Interviewer: The target is ribosomal RNA small subunit methyltransferase A from Cyanophyceae.

Target sequence: MPRPRKRFAQHWLKSQAVLRQIIAAAKIQGCDRILEIGPGRGVLTRELLAQAQSVVSVELDRDLCKSLRHTFNDQENFTLLELDFLNLDVAAELTEPLPNKVVANIPYNITSPILSKLLGRIDAPAQPVYETVVLLIQKEVADRLVAEPGSKIFNGLSVRSQYLADCELICPVPASAFKPAPKVESAVVRLTPRPYPQPVQNPQWLSTLLKVGFSSRRKMLRNNLKSLVDRDQLSECLNTLNISLQARAEDLSVTQWIALSDSVHPSQV

Starting minibinder sequence: DARRRLEAQNRRLVAALRRRFRSPRDQRRIDAQGRTSERLMGRYARELGSPEALRAYLGQQFELFGRQLR

Predicted complex (target, then binder):
């Protein structure tokens, strides 16, 4: 397939208003060490370098890396890694002190793997844990990250992300903010990793319940979970939690998912 | 004093994993986990609201992390 990655990577953010929103959202202090994913032509990189203690940028595109090395060759607080971020083990491969904040303009086709890497999973915490993560991503994904229970877009990603971090929509980003304009709209989100106030007792069990509970959106939660949890036990737990027996997975808040996980046990074989 | 006990627990959890997972890569990941937990103890305490809850959370996080190592 000729050049599909160049086509996907070649939308340059041109809006100064959006750039200012990204920088403001990161709340950069002079002691901050920034991991930048997808620096592109380095427009955001320049602003980060002016404010942060250091910037480590990760870029896969060889031509962009050559340009970035030339543009920032005199910046002692800049490090450029020419590699695929998905293959980088930050905790094992970077020199201390590690980055504490992330700023990223994420290619649309790898957003889910990057989110998993930056936030982790409920049963597999991220390494390292960042103080702040600011992402420019597809609007569809941004909306899922901040979705309310009961909405059509609330899904397993919503629960996982909101369990692991405070998720905030900073601003919408119209396609016209890029040159050339992409086919879809974007948004800037801020994720602030933290413990959920009442963490689940068994993270692996909650992860299993979420995977199976969201497996078919057309089915009631009870039907999706019938292979994992005794029907009478589940119905009793839902009643005790004041959750409709007819609820679908997207109807439960993060707190309700935690309570369900702590209340039900796997079926006996 | 409570902070000192939590820091000691963090060091013990780090040491236990370092004994089990000897590769240089695993050692760096374990040390990074320990430093991250230490740096973020204030945030963890604010979100969890008690020293007992914080101790339990720290133990859970290191157990989950150890499973990721194998």

All structures and binding outcomes discussed here come from computation, not measurement.

What does L54I do to the binder?

Designer: Predicted affinity is much lower. L54, in helix 3, has no steady contact with the target, yet with isoleucine the binder can no longer be placed reliably. The contacts don't explain this, and the starting design remains the parent sequence.

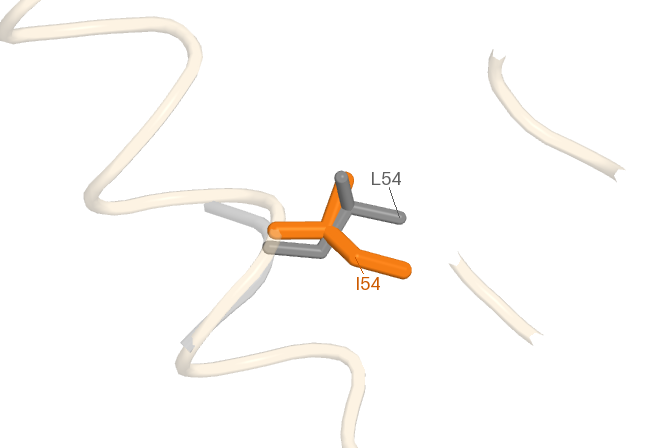
L54I is overlaid on the parent's pose, with the old side chain gray and the new one orange; target residues, blue in these close-ups, are too distant to appear. Each close-up shows one of several predicted models, with close polar atoms joined by dashes; the discussion ignores those that don't recur across predictions.

Interviewer: What about G66A, also in helix 3?

Designer: It gives a predicted gain and becomes the parent sequence. Neither residue touches the target steadily, and hydrogen bonds are actually lost, from binder Q60 to the backbone of target Q201 and from binder R67 to target Q204. Alanine favors a helix more than glycine does, so the benefit may come from a steadier helix 3.

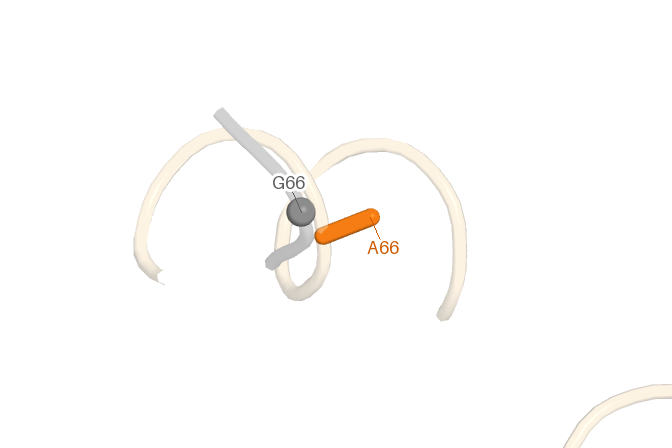
G66A is shown with no target residue near enough to draw.

Interviewer: How does F65L fare on that parent?

Designer: Predicted affinity is lower. Binder F65, in helix 3, rests against target Q127, which leucine only grazes. Binder Q68 also loses its hydrogen bond to the backbone of target P125. The broad ring probably supplies a surface that leucine cannot match.

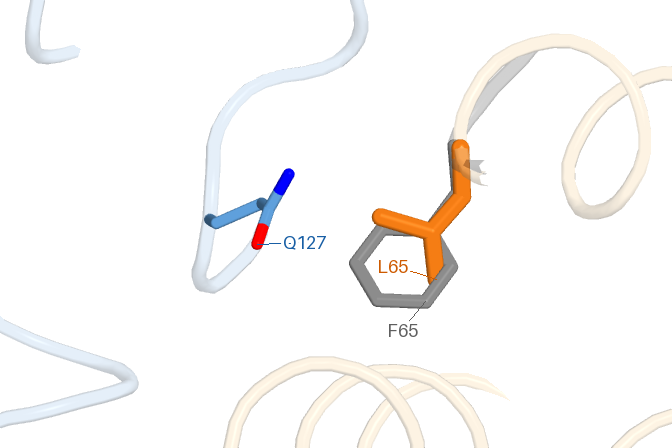
F65L is shown beside target Q127.

Interviewer: And R35Y, in helix 2?

Designer: That is a large predicted loss, with no dependable model of the complex. Binder R35 lies against target E96 and forms a salt bridge with it. A neutral, rigid ring may suit this acidic neighbor less well than a flexible, positive side chain.

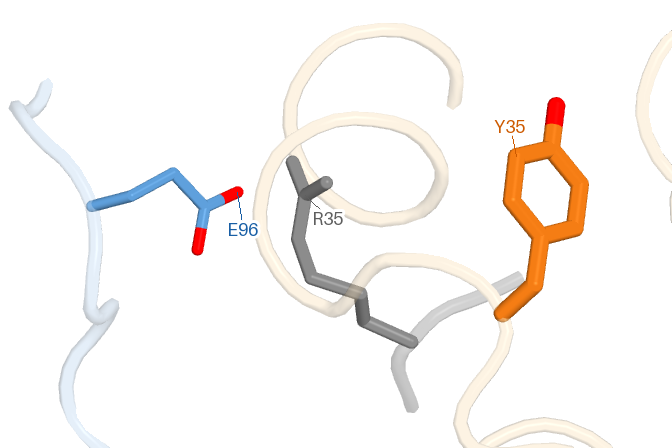
R35Y is overlaid on the parent's pose near target E96.

Interviewer: What happens with F65N?

Designer: It is predicted to be very damaging, and the binder's placement becomes uncertain. Asparagine could in principle hydrogen bond with target Q127, but it is much smaller than phenylalanine and a poorer helix former. As with leucine, the missing ring may be what matters.

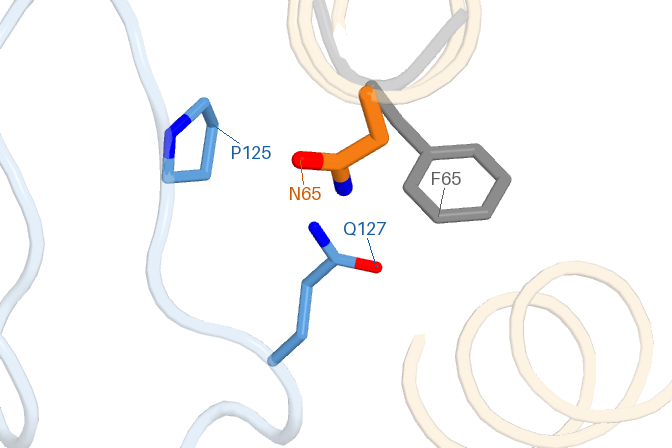
F65N is overlaid on the parent's pose near target P125 and Q127.

Interviewer: What does A32R do?

Designer: Predicted affinity falls sharply, and no reliable binding arrangement emerges. Binder A32, in helix 2, sits against target A91. Although the target's acidic D89 and E96 are nearby, a spot that fits a methyl group probably lacks room for arginine.

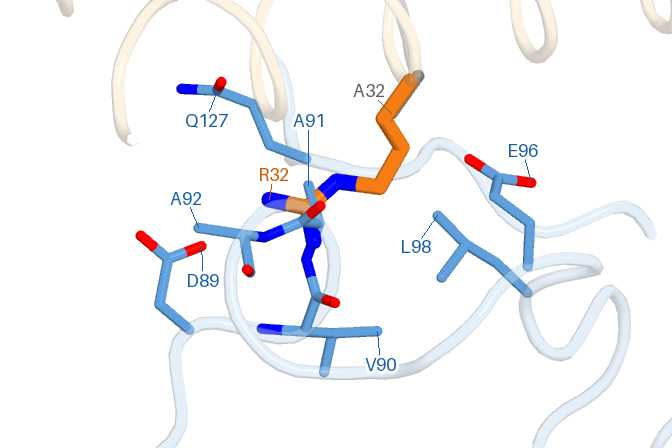
A32R is overlaid on the parent's pose among target residues including D89, A91, A92 and E96.

Interviewer: How about R35K?

Designer: On this parent it brings a large predicted loss, leaving the complex poorly defined. Lysine keeps the positive charge, but is shorter and lacks the guanidinium group that arginine offers target E96. That might weaken the pairing, though without a trustworthy structure the cause is uncertain.

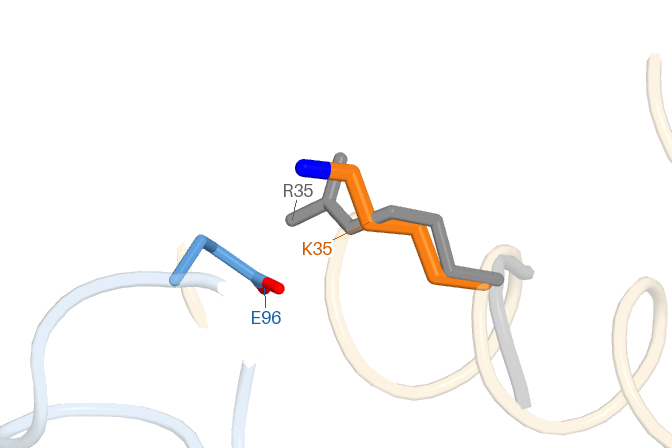
R35K is overlaid on the parent's pose beside target E96.

Interviewer: And L40F?

Designer: It is predicted to be tolerated, with no clear gain. Binder L40, in helix 2, contacts target V129, and phenylalanine reaches target E131 as well. Meanwhile binder R43 loses its packing against E131 and its hydrogen bond to that residue's backbone. The changes may cancel, and the parent keeps leucine.

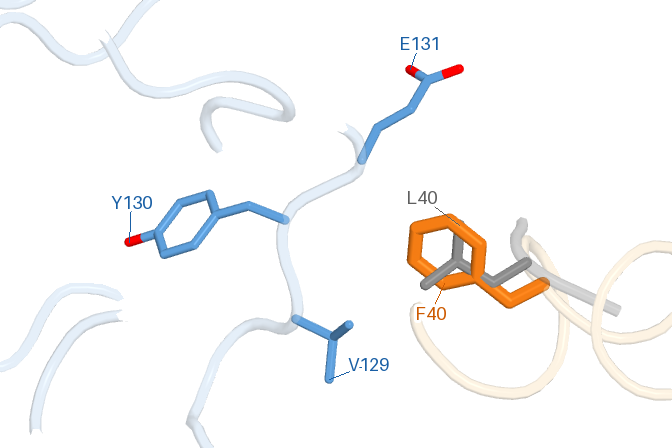
L40F is shown with target V129, Y130 and E131.

Interviewer: What comes of Q60W?

Designer: Predicted affinity is far lower, and the model cannot settle on a placement. Binder Q60, in helix 3, hydrogen bonds to the backbone of target V200 and lies against target P203. Tryptophan is probably too bulky to reproduce that close approach by a slim, polar side chain.

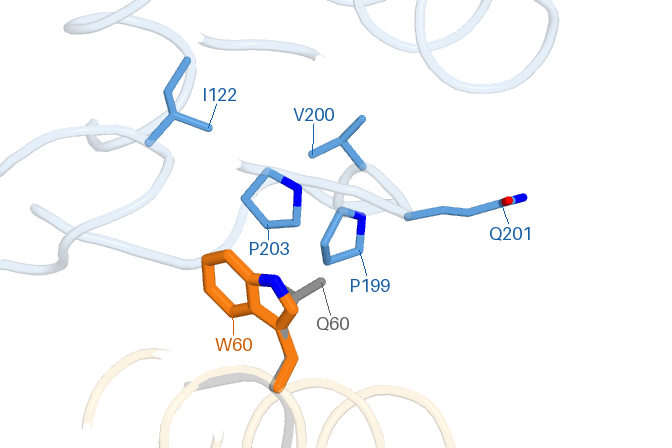
Q60W is overlaid on the parent's pose near target I122, P199, V200, Q201 and P203.

Interviewer: What about Y57M?

Designer: It is predicted to be severely damaging, with no credible bound structure. Binder Y57, in helix 3, lies against target P195 and P199. Aromatic rings stack well on prolines, and flexible methionine presumably cannot replace that flat face.

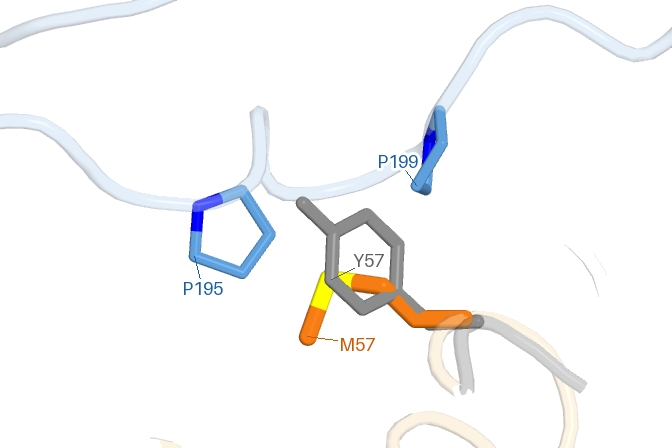
Y57M is overlaid on the parent's pose beside target P195 and P199.

Interviewer: What does L54I do now that the parent carries G66A?

Designer: Here it is predicted to be advantageous, and L54I/G66A becomes the parent sequence. Neither leucine nor isoleucine makes steady contact with the target, so the contacts again offer no explanation. The mutation may act through the binder's own packing, in a way that depends on position 66.

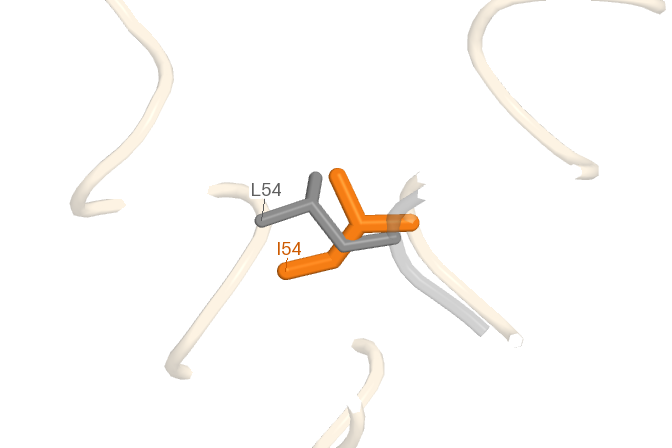
L54I is shown with no target residue close enough to draw.

Interviewer: How does R67Q compare with that parent?

Designer: Predicted affinity is about the same. In this parent, binder R67 in helix 3 once more hydrogen bonds to target Q204, and glutamine does so too. A neutral amide partner needs no positive charge, which may explain the tolerance. The parent retains arginine.

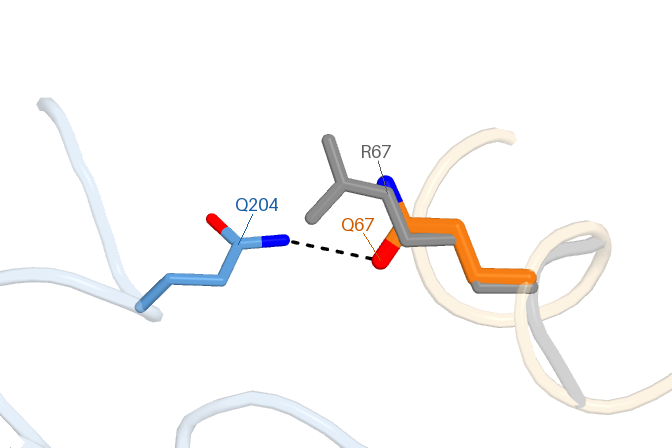
R67Q is shown beside target Q204.

Interviewer: And R28D?

Designer: The result is a large predicted loss. Binder R28, in helix 2, lies against target A92 and hydrogen bonds to its backbone, whereas aspartate makes no steady contact. The binder shifts, and its R35 loses both its packing and its salt bridge with target E96. Aspartate is probably too short, and its charge may be unwelcome near this acidic stretch.

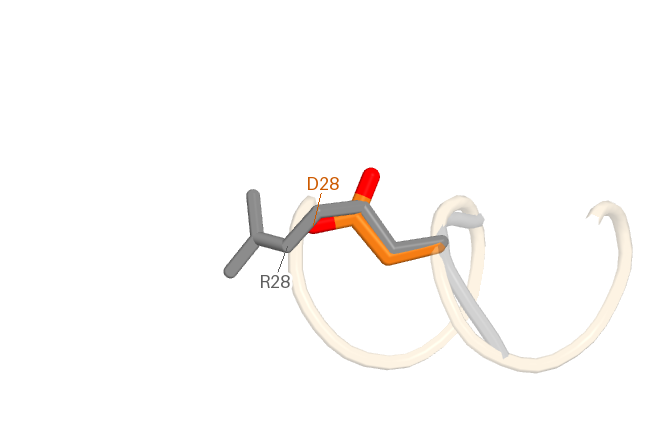
R28D is shown with the old binder overlaid on the new pose and no target residue near enough to draw.

Interviewer: What happens with F65M?

Designer: Predicted affinity drops steeply, and the binder's position is again unreliable. Methionine is hydrophobic but has no ring to lay against target Q127. Together with leucine and asparagine, it suggests that phenylalanine's shape matters beyond hydrophobicity.

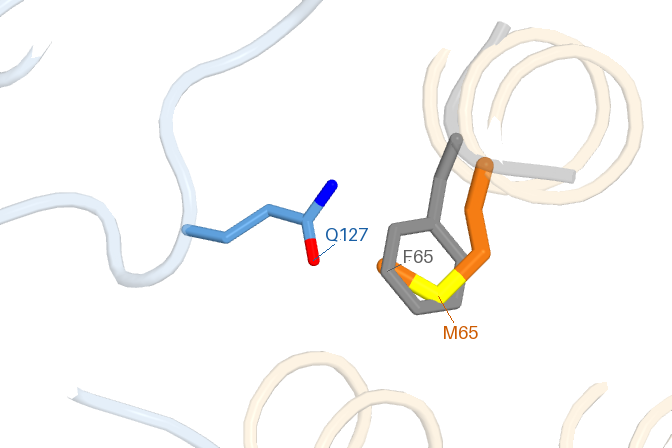
F65M is overlaid on the parent's pose beside target Q127.

Interviewer: How does L48R fare?

Designer: It is predicted to be highly damaging, and no convincing complex forms in the model. Binder L48, in helix 2, nestles against target P195, P197 and P199. Arginine would put a charge on that nonpolar surface, which is likely to be costly.

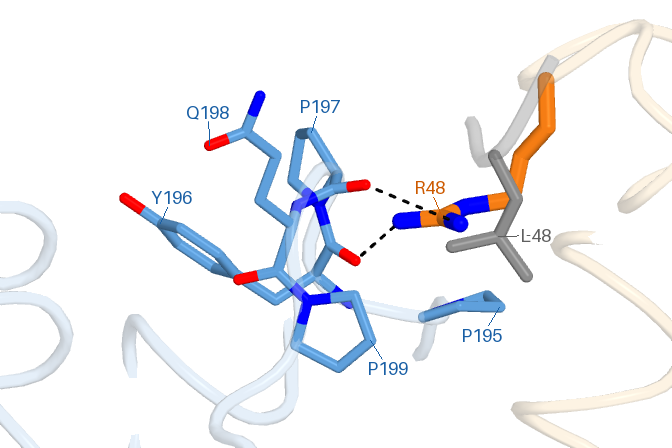
L48R is shown with target P195, Y196, P197, Q198 and P199.

Interviewer: And R35K on the L54I/G66A parent?

Designer: This time predicted affinity is essentially unchanged. Lysine still lies against target E96, although the salt bridge is gone. That bridge therefore seems dispensable here, and its loss alone is unlikely to explain the earlier result. The parent with L54I may simply accommodate the change better. Arginine stays.

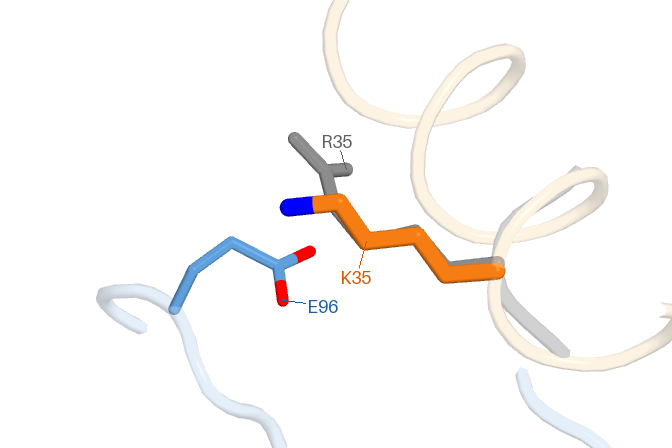
R35K is shown beside target E96.

Interviewer: Which design is best overall?

Designer: L54I/G66A, whose predicted affinity is far higher than the starting design's and whose interface is modelled with confidence. Neither mutated residue makes steady contact with the target.

Final sequence: DARRRLEAQNRRLVAALRRRFRSPRDQRRIDAQGRTSERLMGRYARELGSPEAIRAYLGQQFELFARQLR

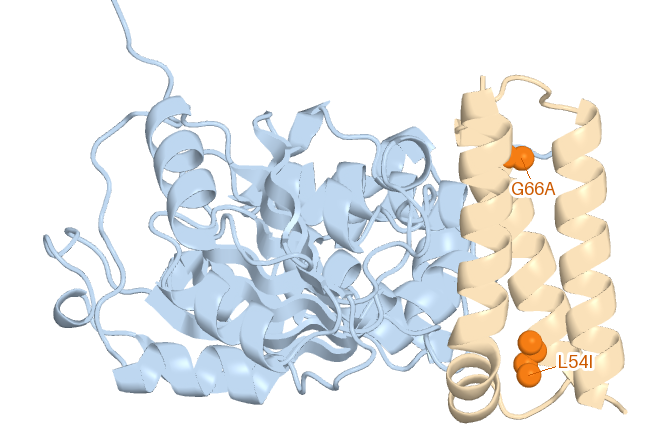
The final complex is shown with the target pale blue, the binder pale orange and the side chains of L54I/G66A as orange spheres.

Interviewer: So what does this target want from a binder?

Designer: The predictions favor positive side chains along helix 2, facing the target's acidic residues. Binder R25 and R29 pair with target D89, and binder R39 with target E131, although these positions are untested. Position 28 favors arginine, which reaches the backbone of target A92, over aspartate. Position 35 is safest as arginine against target E96, with lysine tolerated only in the later parent. Between them, position 32 appears to need a small residue against target A91.

The target's proline-rich loop, from P195 to P199, favors nonpolar and aromatic partners, as in binder L48 and Y57. Further along helix 3, the predictions favor a slim hydrogen-bonding residue at 60 and phenylalanine at 65 against target Q127. There is more freedom at binder position 40, which takes leucine or phenylalanine, and at 67, which takes arginine or glutamine.

The changes predicted to be worth avoiding are bulk at 32 or 60, an acid at 28, tyrosine at 35, charge at 48, and loss of the ring at 57 or 65. Away from the contacts, the predictions favor alanine at 66, and isoleucine at 54 only with that alanine in place, so a mutation is best judged in the sequence that will carry it.